# Substitutions in a minibinder against YbgC

The target is the acyl-CoA thioester hydrolase YbgC from Pseudomonadota.

Target sequence: MIDAMQPTFYYPVTVFYEDTDAAGVVYHANYLKFMERARTIFLQQKGIRLSDIIAQDKVQFLVRAASISYERPARLEQSLTVATKITKFGRASMHFKQNIFIDVARPETLVCSGDVVIVCTDLQYKPCAIPERILGEIKE

Starting binder sequence: MEEVYLFIQVGNIYFVYEADPKLSLEELKELGERLSKKIRGSSQILYIYRLKDGEWEKLAEYEIK

Predicted structure:
């Protein structure tokens, strides 16, 4: 198996009114939604659609763990960038590092930093190996 | 210290790869085009940047395919 280069994937998100709380900032839990969108689009760009892997491979990806550190708030109508990189492949898991920036070119604009572990399960929610077809698309 | 990066843009999203700074520009272009084939989407733009002593330099920019 050739050791494939892993990119950092950059995905834009606009903060909508629905994403904010009474304090006028993004409600902290909604950053997890932005991170999920980024992971989904990353996979789509690698040719992997979540609905297809359920229907064809009879597996699904679930969040096993997420650890989030919040550095500064984001506000209505700001354009954020979610930076996403797979840092580790396990037999049944993928480990993601995801950072959200107001301006990705300026590290001090970091809004939050996340470590997310995704597990592959069968349709009965038992952990199982990530199919080689799927690994081939993500790693290559 | 010198770093080289390949950016592959598809619409409003980017994939950024750190490449071996010892590669020639032609080798970097070939690498970027090979990586592009692994990414879905048409009208991809390849950017090649060098970062040296805190300064960015664009080495190439062109549409793939």
């Amino acid at each position: 198996m050739i050791d494939a280069m892993q990119p950092t994937f950059y995905y834009p998100v606009t903060v909508f009114y629905e994403d904010t709380d009474a304090a006028g900032v993004v409600y902290h839990a909604n950053y997890l939604k932005f991170m999920e969108r980024a992971r989904t689009i990353f996979l789509q760009q690698k040719g992997i659609r979540l609905s297809d892997i359920i229907a064809q491979d009879k597996v699904q990806f679930l969040v096993r763990a997420a650890s989030i550190s919040y550095e500064r708030p984001a506000r209505l109508e700001q354009s954020l960038t979610v930076a996403t990189k797979i840092t580790k492949f396990g037999r049944a898991s993928m480990h993601f590092k995801q950072n959200i920036f107001i301006d990705v070119a300026r590290p001090e604009t970091l809004v939050c930093s996340g470590d997310v572990v995704i597990v592959c399960t069968d349709l009965q929610y038992k952990p199982c190996a990530i199919p080689e077809r799927i690994l081939g698309e993500i790693k290559e | 210290m010198e770093e080289v990066y390949l950016f592959i843009q598809v619409g409003n999203i980017y994939f950024v790869y750190e490449a071996d700074p010892k590669l020639s520009l032609e080798e970097l272009k070939e690498l970027g085009e090979r990586l592009s084939k692994k990414i879905r989407g048409s009208s991809q733009i390849l950017y090649i940047y060098r970062l040296k002593d805190g300064e960015w330099e664009k080495l190439a920019e062109y549409e793939i395919k």

All structures and effects on binding described here are computed predictions, not measurements.

## Trial 1: N to F at position 12

After N to F at position 12, the binder is predicted to lose affinity relative to the starting design. In this binder loop, asparagine packs against the target's P12, whereas phenylalanine only grazes the target's Y10 and P12. The larger ring apparently finds no snug place to sit, and the starting design remains the current lead.

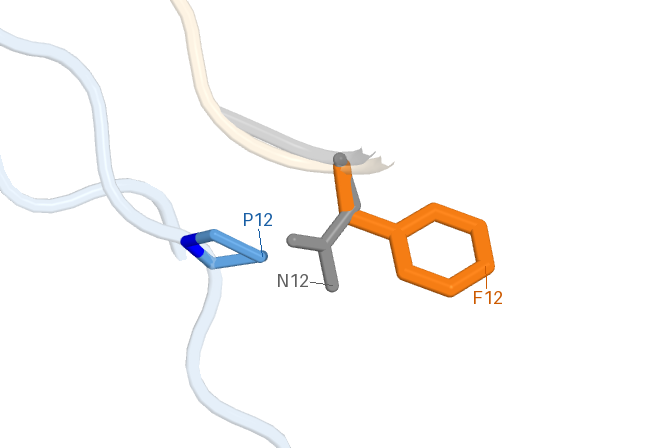
N to F at position 12 beside target P12, with the old side chain in gray, the new one in orange and target residues in blue. The close-ups each come from a single predicted structure, whose polar contacts are dashed; the text counts only contacts that most of the models share.

## Trial 2: I to V at position 13, F to Y at 15, A to P at 19, L to F at 31

After these four substitutions, the binder likely binds far more loosely, and no reliable complex is predicted. In the current lead, two of these residues lie on the binder's second strand: I13 packs against target F9, Y11 and Q45, and F15 against target P7, F9, F42 and Q45. The binder's A19, in a loop, and L31, in a helix, have little or no target contact. The loss cannot be assigned to any one change, and all four are dropped.

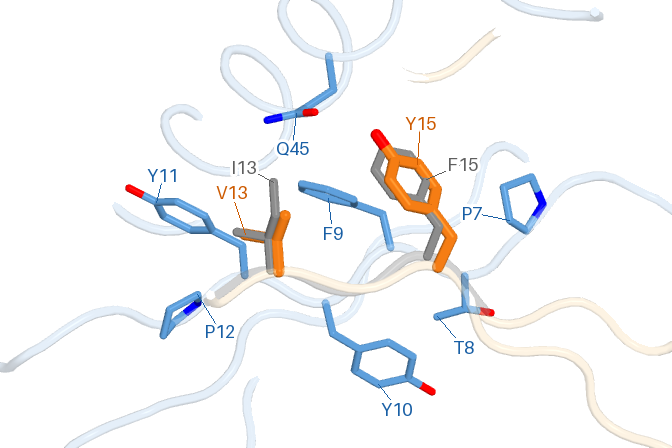
I to V at position 13 and F to Y at 15, with target residues P7 through P12 and Q45.

## Trial 3: I to N at position 13

As a variant of the current lead, I to N at position 13 is predicted to be a stronger binder. Asparagine keeps the packing on target F9, gives up target Y11, and hydrogen-bonds to target Q45, which isoleucine only packs against. The binder's F15 also reaches target K46. Pairing two amides may suit this partly polar site, though the added packing could matter too. This variant becomes the current lead.

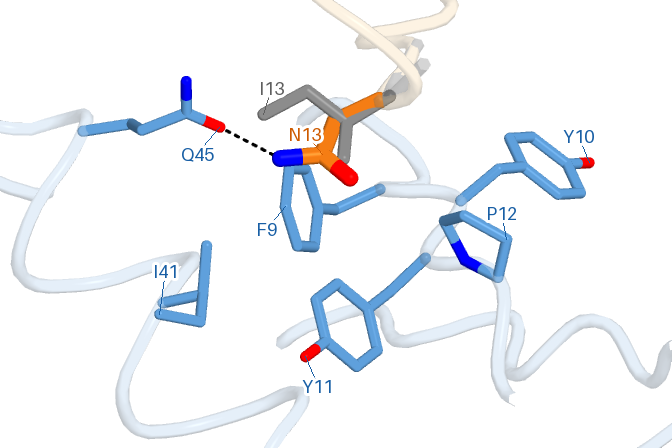
I to N at position 13, with target F9, Y11 and Q45 among the residues shown.

## Trial 4: F to W at position 15

F to W at position 15 is worth a look, because it leaves predicted binding about where it was. Tryptophan packs against the same target residues, P7, F9, F42, Q45 and K46, so the site evidently has room for a larger ring. It gains a hydrogen bond to target Q45 while the binder's N13 loses its own, and the two effects may cancel. The current lead keeps F15.

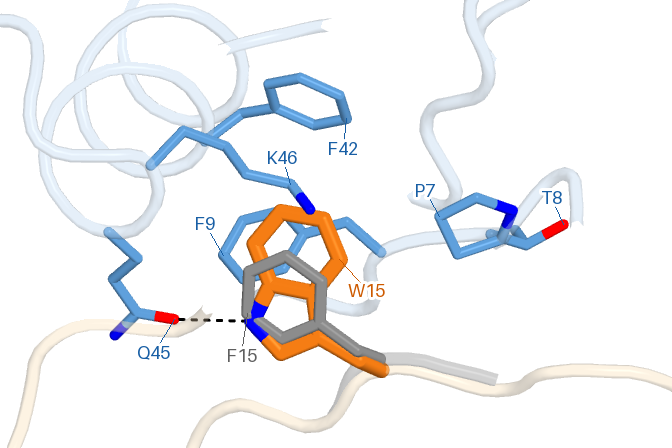
F to W at position 15 among target P7, F9, F42, Q45 and K46.

## Trial 5: V to K at position 10, Y to L at 17, I to Q at 39, R to F at 40

After these substitutions, the binder shows a large predicted loss in affinity, and its placement becomes uncertain. In the current lead, V10 on the first strand packs against target Q45, which the loop residue I39 only brushes. Binder Y17, on the second strand, rests on target M5 and P7. Binder R40 packs against target Q45 and G47, makes a backbone hydrogen bond with Q45, and forms a salt bridge with target E137. With so much disturbed at once, no single cause emerges, and the set is discarded.

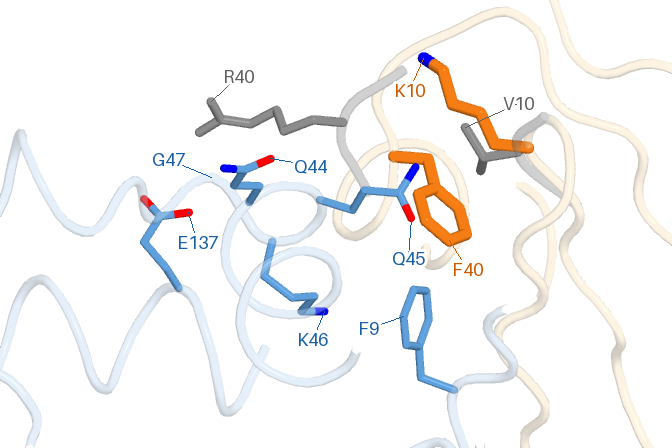
V to K at position 10 and R to F at 40, laid onto the earlier pose near target Q45, G47 and E137.

## Trial 6: L to A at position 31, R to F at 34

After this pair of helix substitutions, the binder is predicted to bind more loosely. Alanine keeps leucine's contact with target I2 but no longer reaches target M5, and phenylalanine loses arginine's faint touch on target I2. The binder's Y17 and L35 also leave target M5, while its L23 picks up target I2. Rearranged packing around the target's N-terminus may contribute, but the two substitutions cannot be separated. Neither is kept.

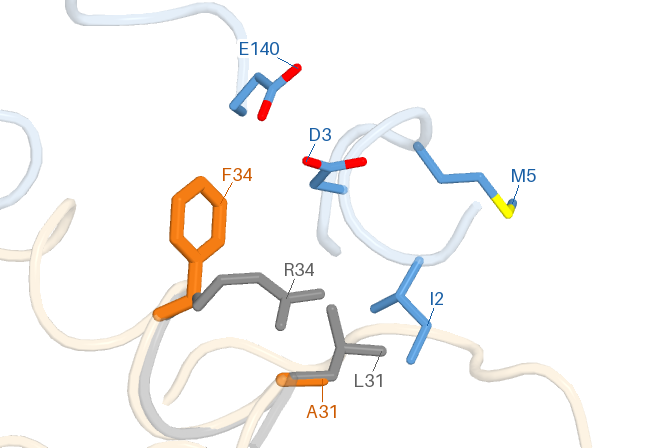
L to A at position 31 and R to F at 34, near target I2, D3, M5 and E140.

## Trial 7: N to D at position 13, Y to F at 14

As a variant of the current lead, this pair gives a far weaker predicted binder. Originally, binder Y14 packs against target Y10 and pairs with it through the backbone. The variant docks differently: its D13 hydrogen-bonds to target S69, and its F14 packs against target H28 and Y70 and pairs with the backbone of target I68. A negative charge beside target F9 might disfavor the original site, although neither change is tested alone. The current lead stands.

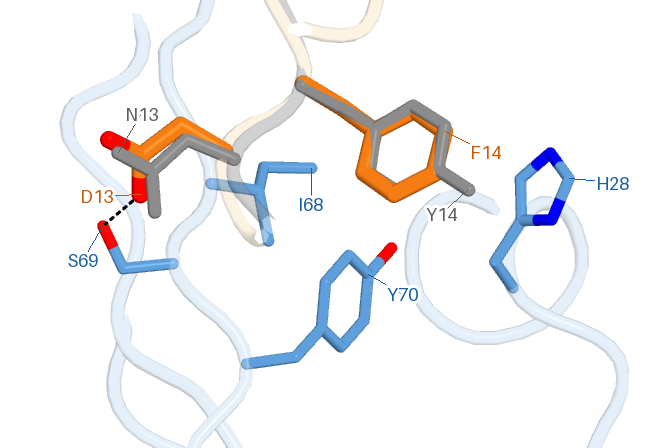
N to D at position 13 and Y to F at 14, with the old binder laid onto the new pose by target H28, I68, S69 and Y70.

## Trial 8: Y to W at position 17, E to L at 18, L to M at 31, R to L at 40

This set is worth a look, because it greatly impairs predicted binding. The binder shifts, and its positions 17, 18 and 31 all lose touch with target M5. Position 31 also leaves target I2, and binder F15 leaves target K46. Leucine at 40 preserves the backbone bond and packing but cannot form the salt bridge to target E137. The damage may be cumulative, and nothing is carried forward.

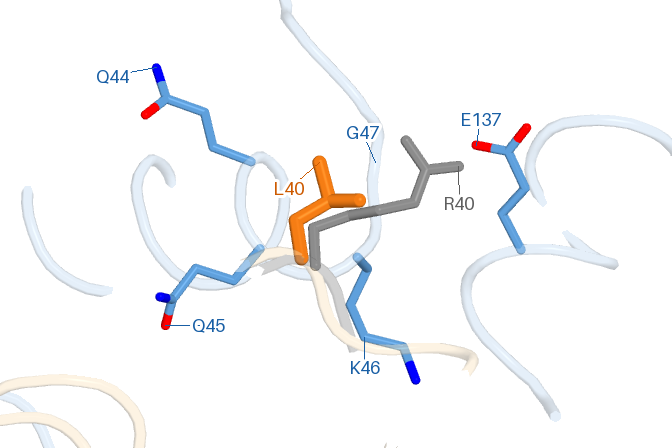
R to L at position 40, with target Q44 through G47 and E137.

## Trial 9: Y to L at position 14

After Y to L at position 14, the binder shows predicted parity in affinity with the current lead. Leucine retains both the packing and the backbone hydrogen bond with target Y10, although binder F15 loses target K46. Strand pairing uses main-chain atoms, which probably explains why an aromatic ring is dispensable here. The current lead keeps Y14.

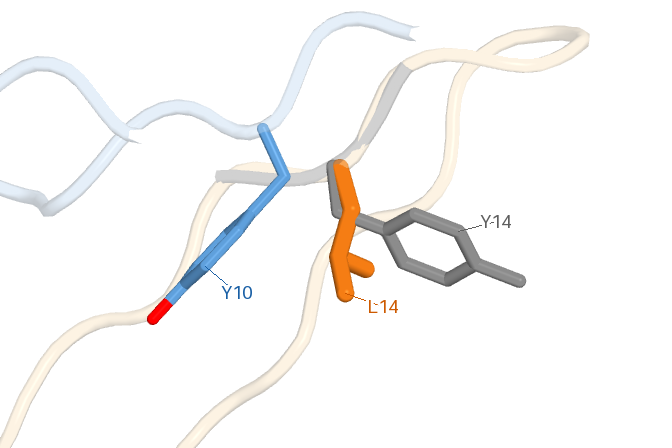
Y to L at position 14 against target Y10.

## Trial 10: F to D at position 15

After F to D at position 15, the binder likely binds far more loosely, with no dependable pose predicted. Phenylalanine fills a largely nonpolar site around target P7, F9 and F42. Aspartate is too short to fill it and carries a charge that is costly to bury. This single substitution suggests that position 15 is an anchor, and F15 stays.

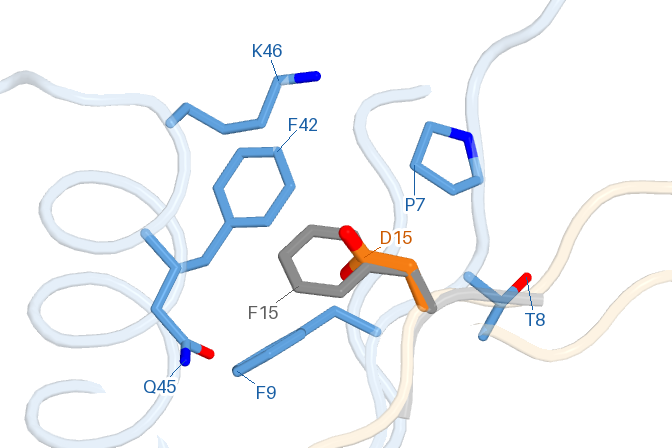
F to D at position 15, laid onto the earlier pose among target P7, F9, F42, Q45 and K46.

## Trial 11: R to Q at position 40

As a variant of the current lead, R to Q at position 40 is predicted to be about equally effective. Glutamine keeps the backbone bond to target Q45 and the packing on target Q45 and G47. The salt bridge to target E137 disappears, while binder K38 forms one with target E140. The original bridge thus seems dispensable or replaceable. The current lead retains R40.

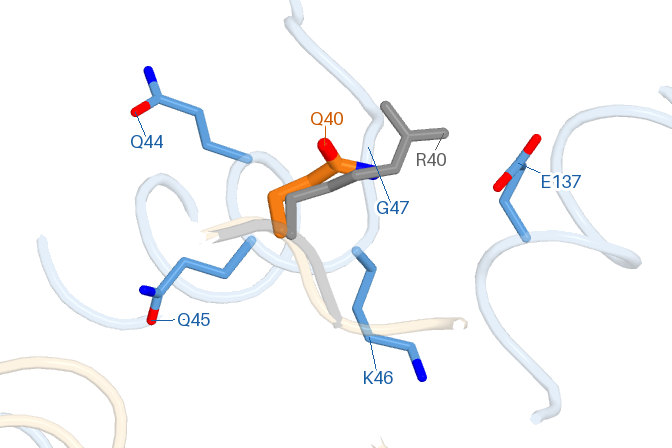
R to Q at position 40, with target Q44 through G47 and E137.

## Trial 12: N to V at position 13, K to N at 38

This pair is worth a look, because it hardly moves predicted binding. Valine trades the hydrogen bond for packing against target Y11 and Q45, and keeps target F9. Asparagine at 38, in the binder's helix, packs against target E140 as lysine does. Unless the changes offset each other, neither the amide at 13 nor the charge at 38 is essential. Neither substitution is adopted.

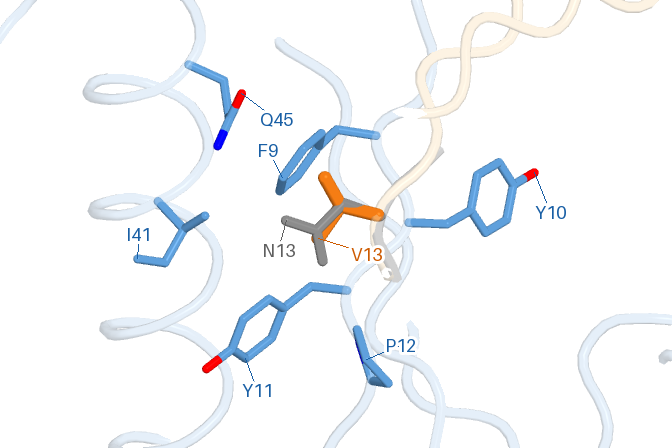
N to V at position 13, with target F9, Y11 and Q45 among the residues shown.

## Trial 13: K to E at position 38

After K to E at position 38, the binder shows a predicted loss in affinity. Glutamate still packs against target E140 but brings a negative charge close to target E137. Since neutral asparagine is tolerated in trial 12, repulsion is a likelier explanation than the missing positive charge. K38 stays.

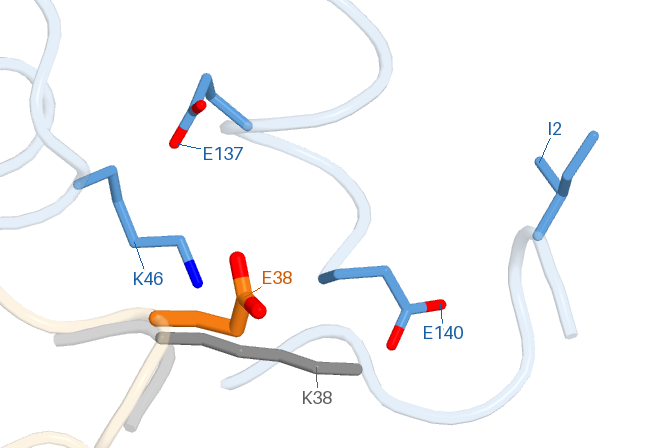
K to E at position 38, with target I2, K46, E137 and E140.

## Trial 14: F to Y at position 15, L to V at 31

After these two substitutions, the binder is expected to bind far more loosely. Tyrosine loses target K46 and takes over the hydrogen bond to target Q45 from binder N13, while valine loses target M5. Tryptophan makes the same hydrogen-bond exchange harmlessly in trial 4, so these modest contact changes do not explain so large a drop. Both substitutions are set aside.

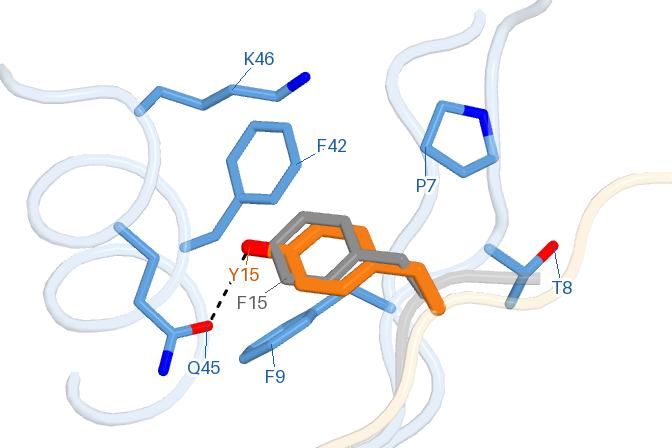
F to Y at position 15 among target P7, F9, F42, Q45 and K46.

## Trial 15: Y to L at position 14, F to W at 15, L to E at 31, Y to E at 62

As a variant of the current lead, this combination is a stronger predicted binder. Binder L14 stays paired with target Y10, W15 fills the anchor site and takes the target Q45 hydrogen bond from N13, and Y17 gains a hydrogen bond to target K46. Binder E31 only skims target M5 and binder L35 leaves it, so that packing appears dispensable here. Position 62, on the fourth strand, has no steady contact before or after. Because L14 and W15 are each neutral alone, the gain may come from their combination or from the glutamates. All four enter the current lead.

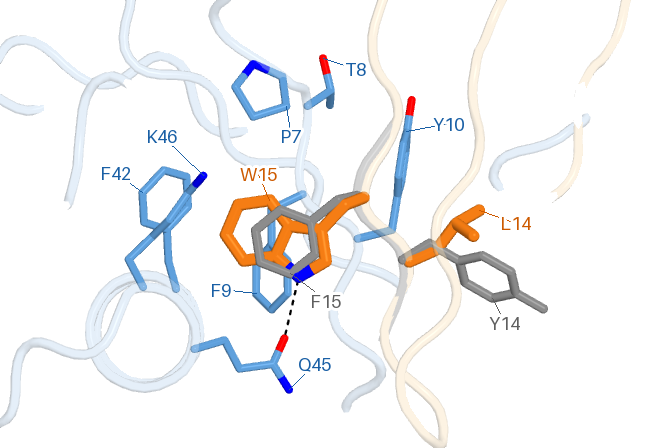
Y to L at position 14 and F to W at 15, with target P7 through Y10, F42, Q45 and K46.

## Trial 16: G to V at position 32, S to N at 43

This pair is worth a look, because it improves predicted binding. Neither position 32, in the binder's helix, nor position 43, in a loop, steadily touches the target before or after, so contacts offer no explanation. Replacing a flexible glycine might steady the helix, but its effect is not isolated. Both substitutions are kept.

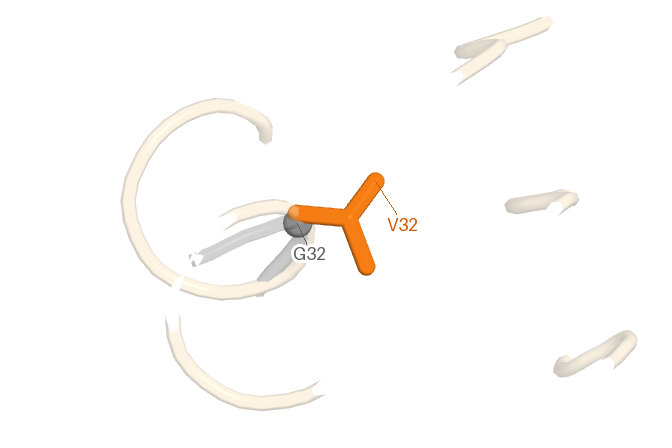
G to V at position 32, with no target residue close enough to be drawn.

## The final design

The best design is the product of trial 16, which carries N13, L14, W15, E31, V32, N43 and E62. It is predicted to bind far better than the starting design, with a confidently modelled interface.

Final binder sequence: MEEVYLFIQVGNNLWVYEADPKLSLEELKEEVERLSKKIRGSNQILYIYRLKDGEWEKLAEEEIK

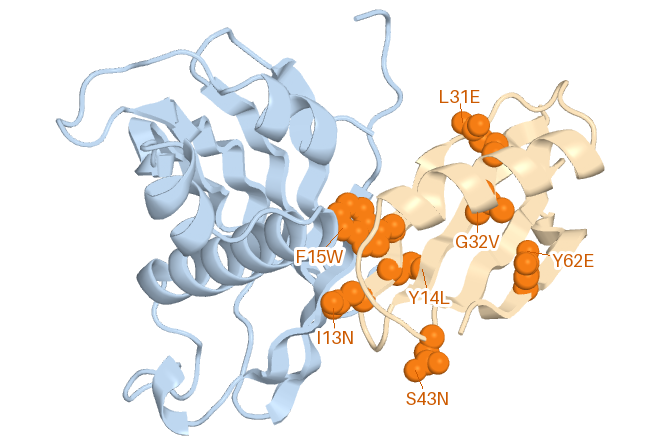
The whole final complex, with the target in pale blue, the binder in pale orange and side chains that differ from the start as orange spheres.

## What this target wants from a binder

The predictions favor a binder strand that pairs with the target's, joining binder positions 14 and 16 to target Y10 and T8 through the backbone. Tyrosine or leucine serves at 14. Position 15 favors phenylalanine or tryptophan, packed among target P7, F9, F42, Q45 and K46. Aspartate there is strongly disfavored, and tyrosine fares badly in both combinations tried.

Beside this anchor, the predictions favor a compact, uncharged residue at 13, asparagine or possibly valine, and asparagine over phenylalanine at 12. In the final model, binder Y17 packs against target M5 and P7 and hydrogen-bonds to target K46 and the backbone of target E140. Position 40 makes a backbone bond to target Q45 with either arginine or glutamine.

The target's acidic E137 and E140 suit positive or neutral neighbors, and the final binder offers them R40, R34 and K38. A negative charge at 38 is best avoided.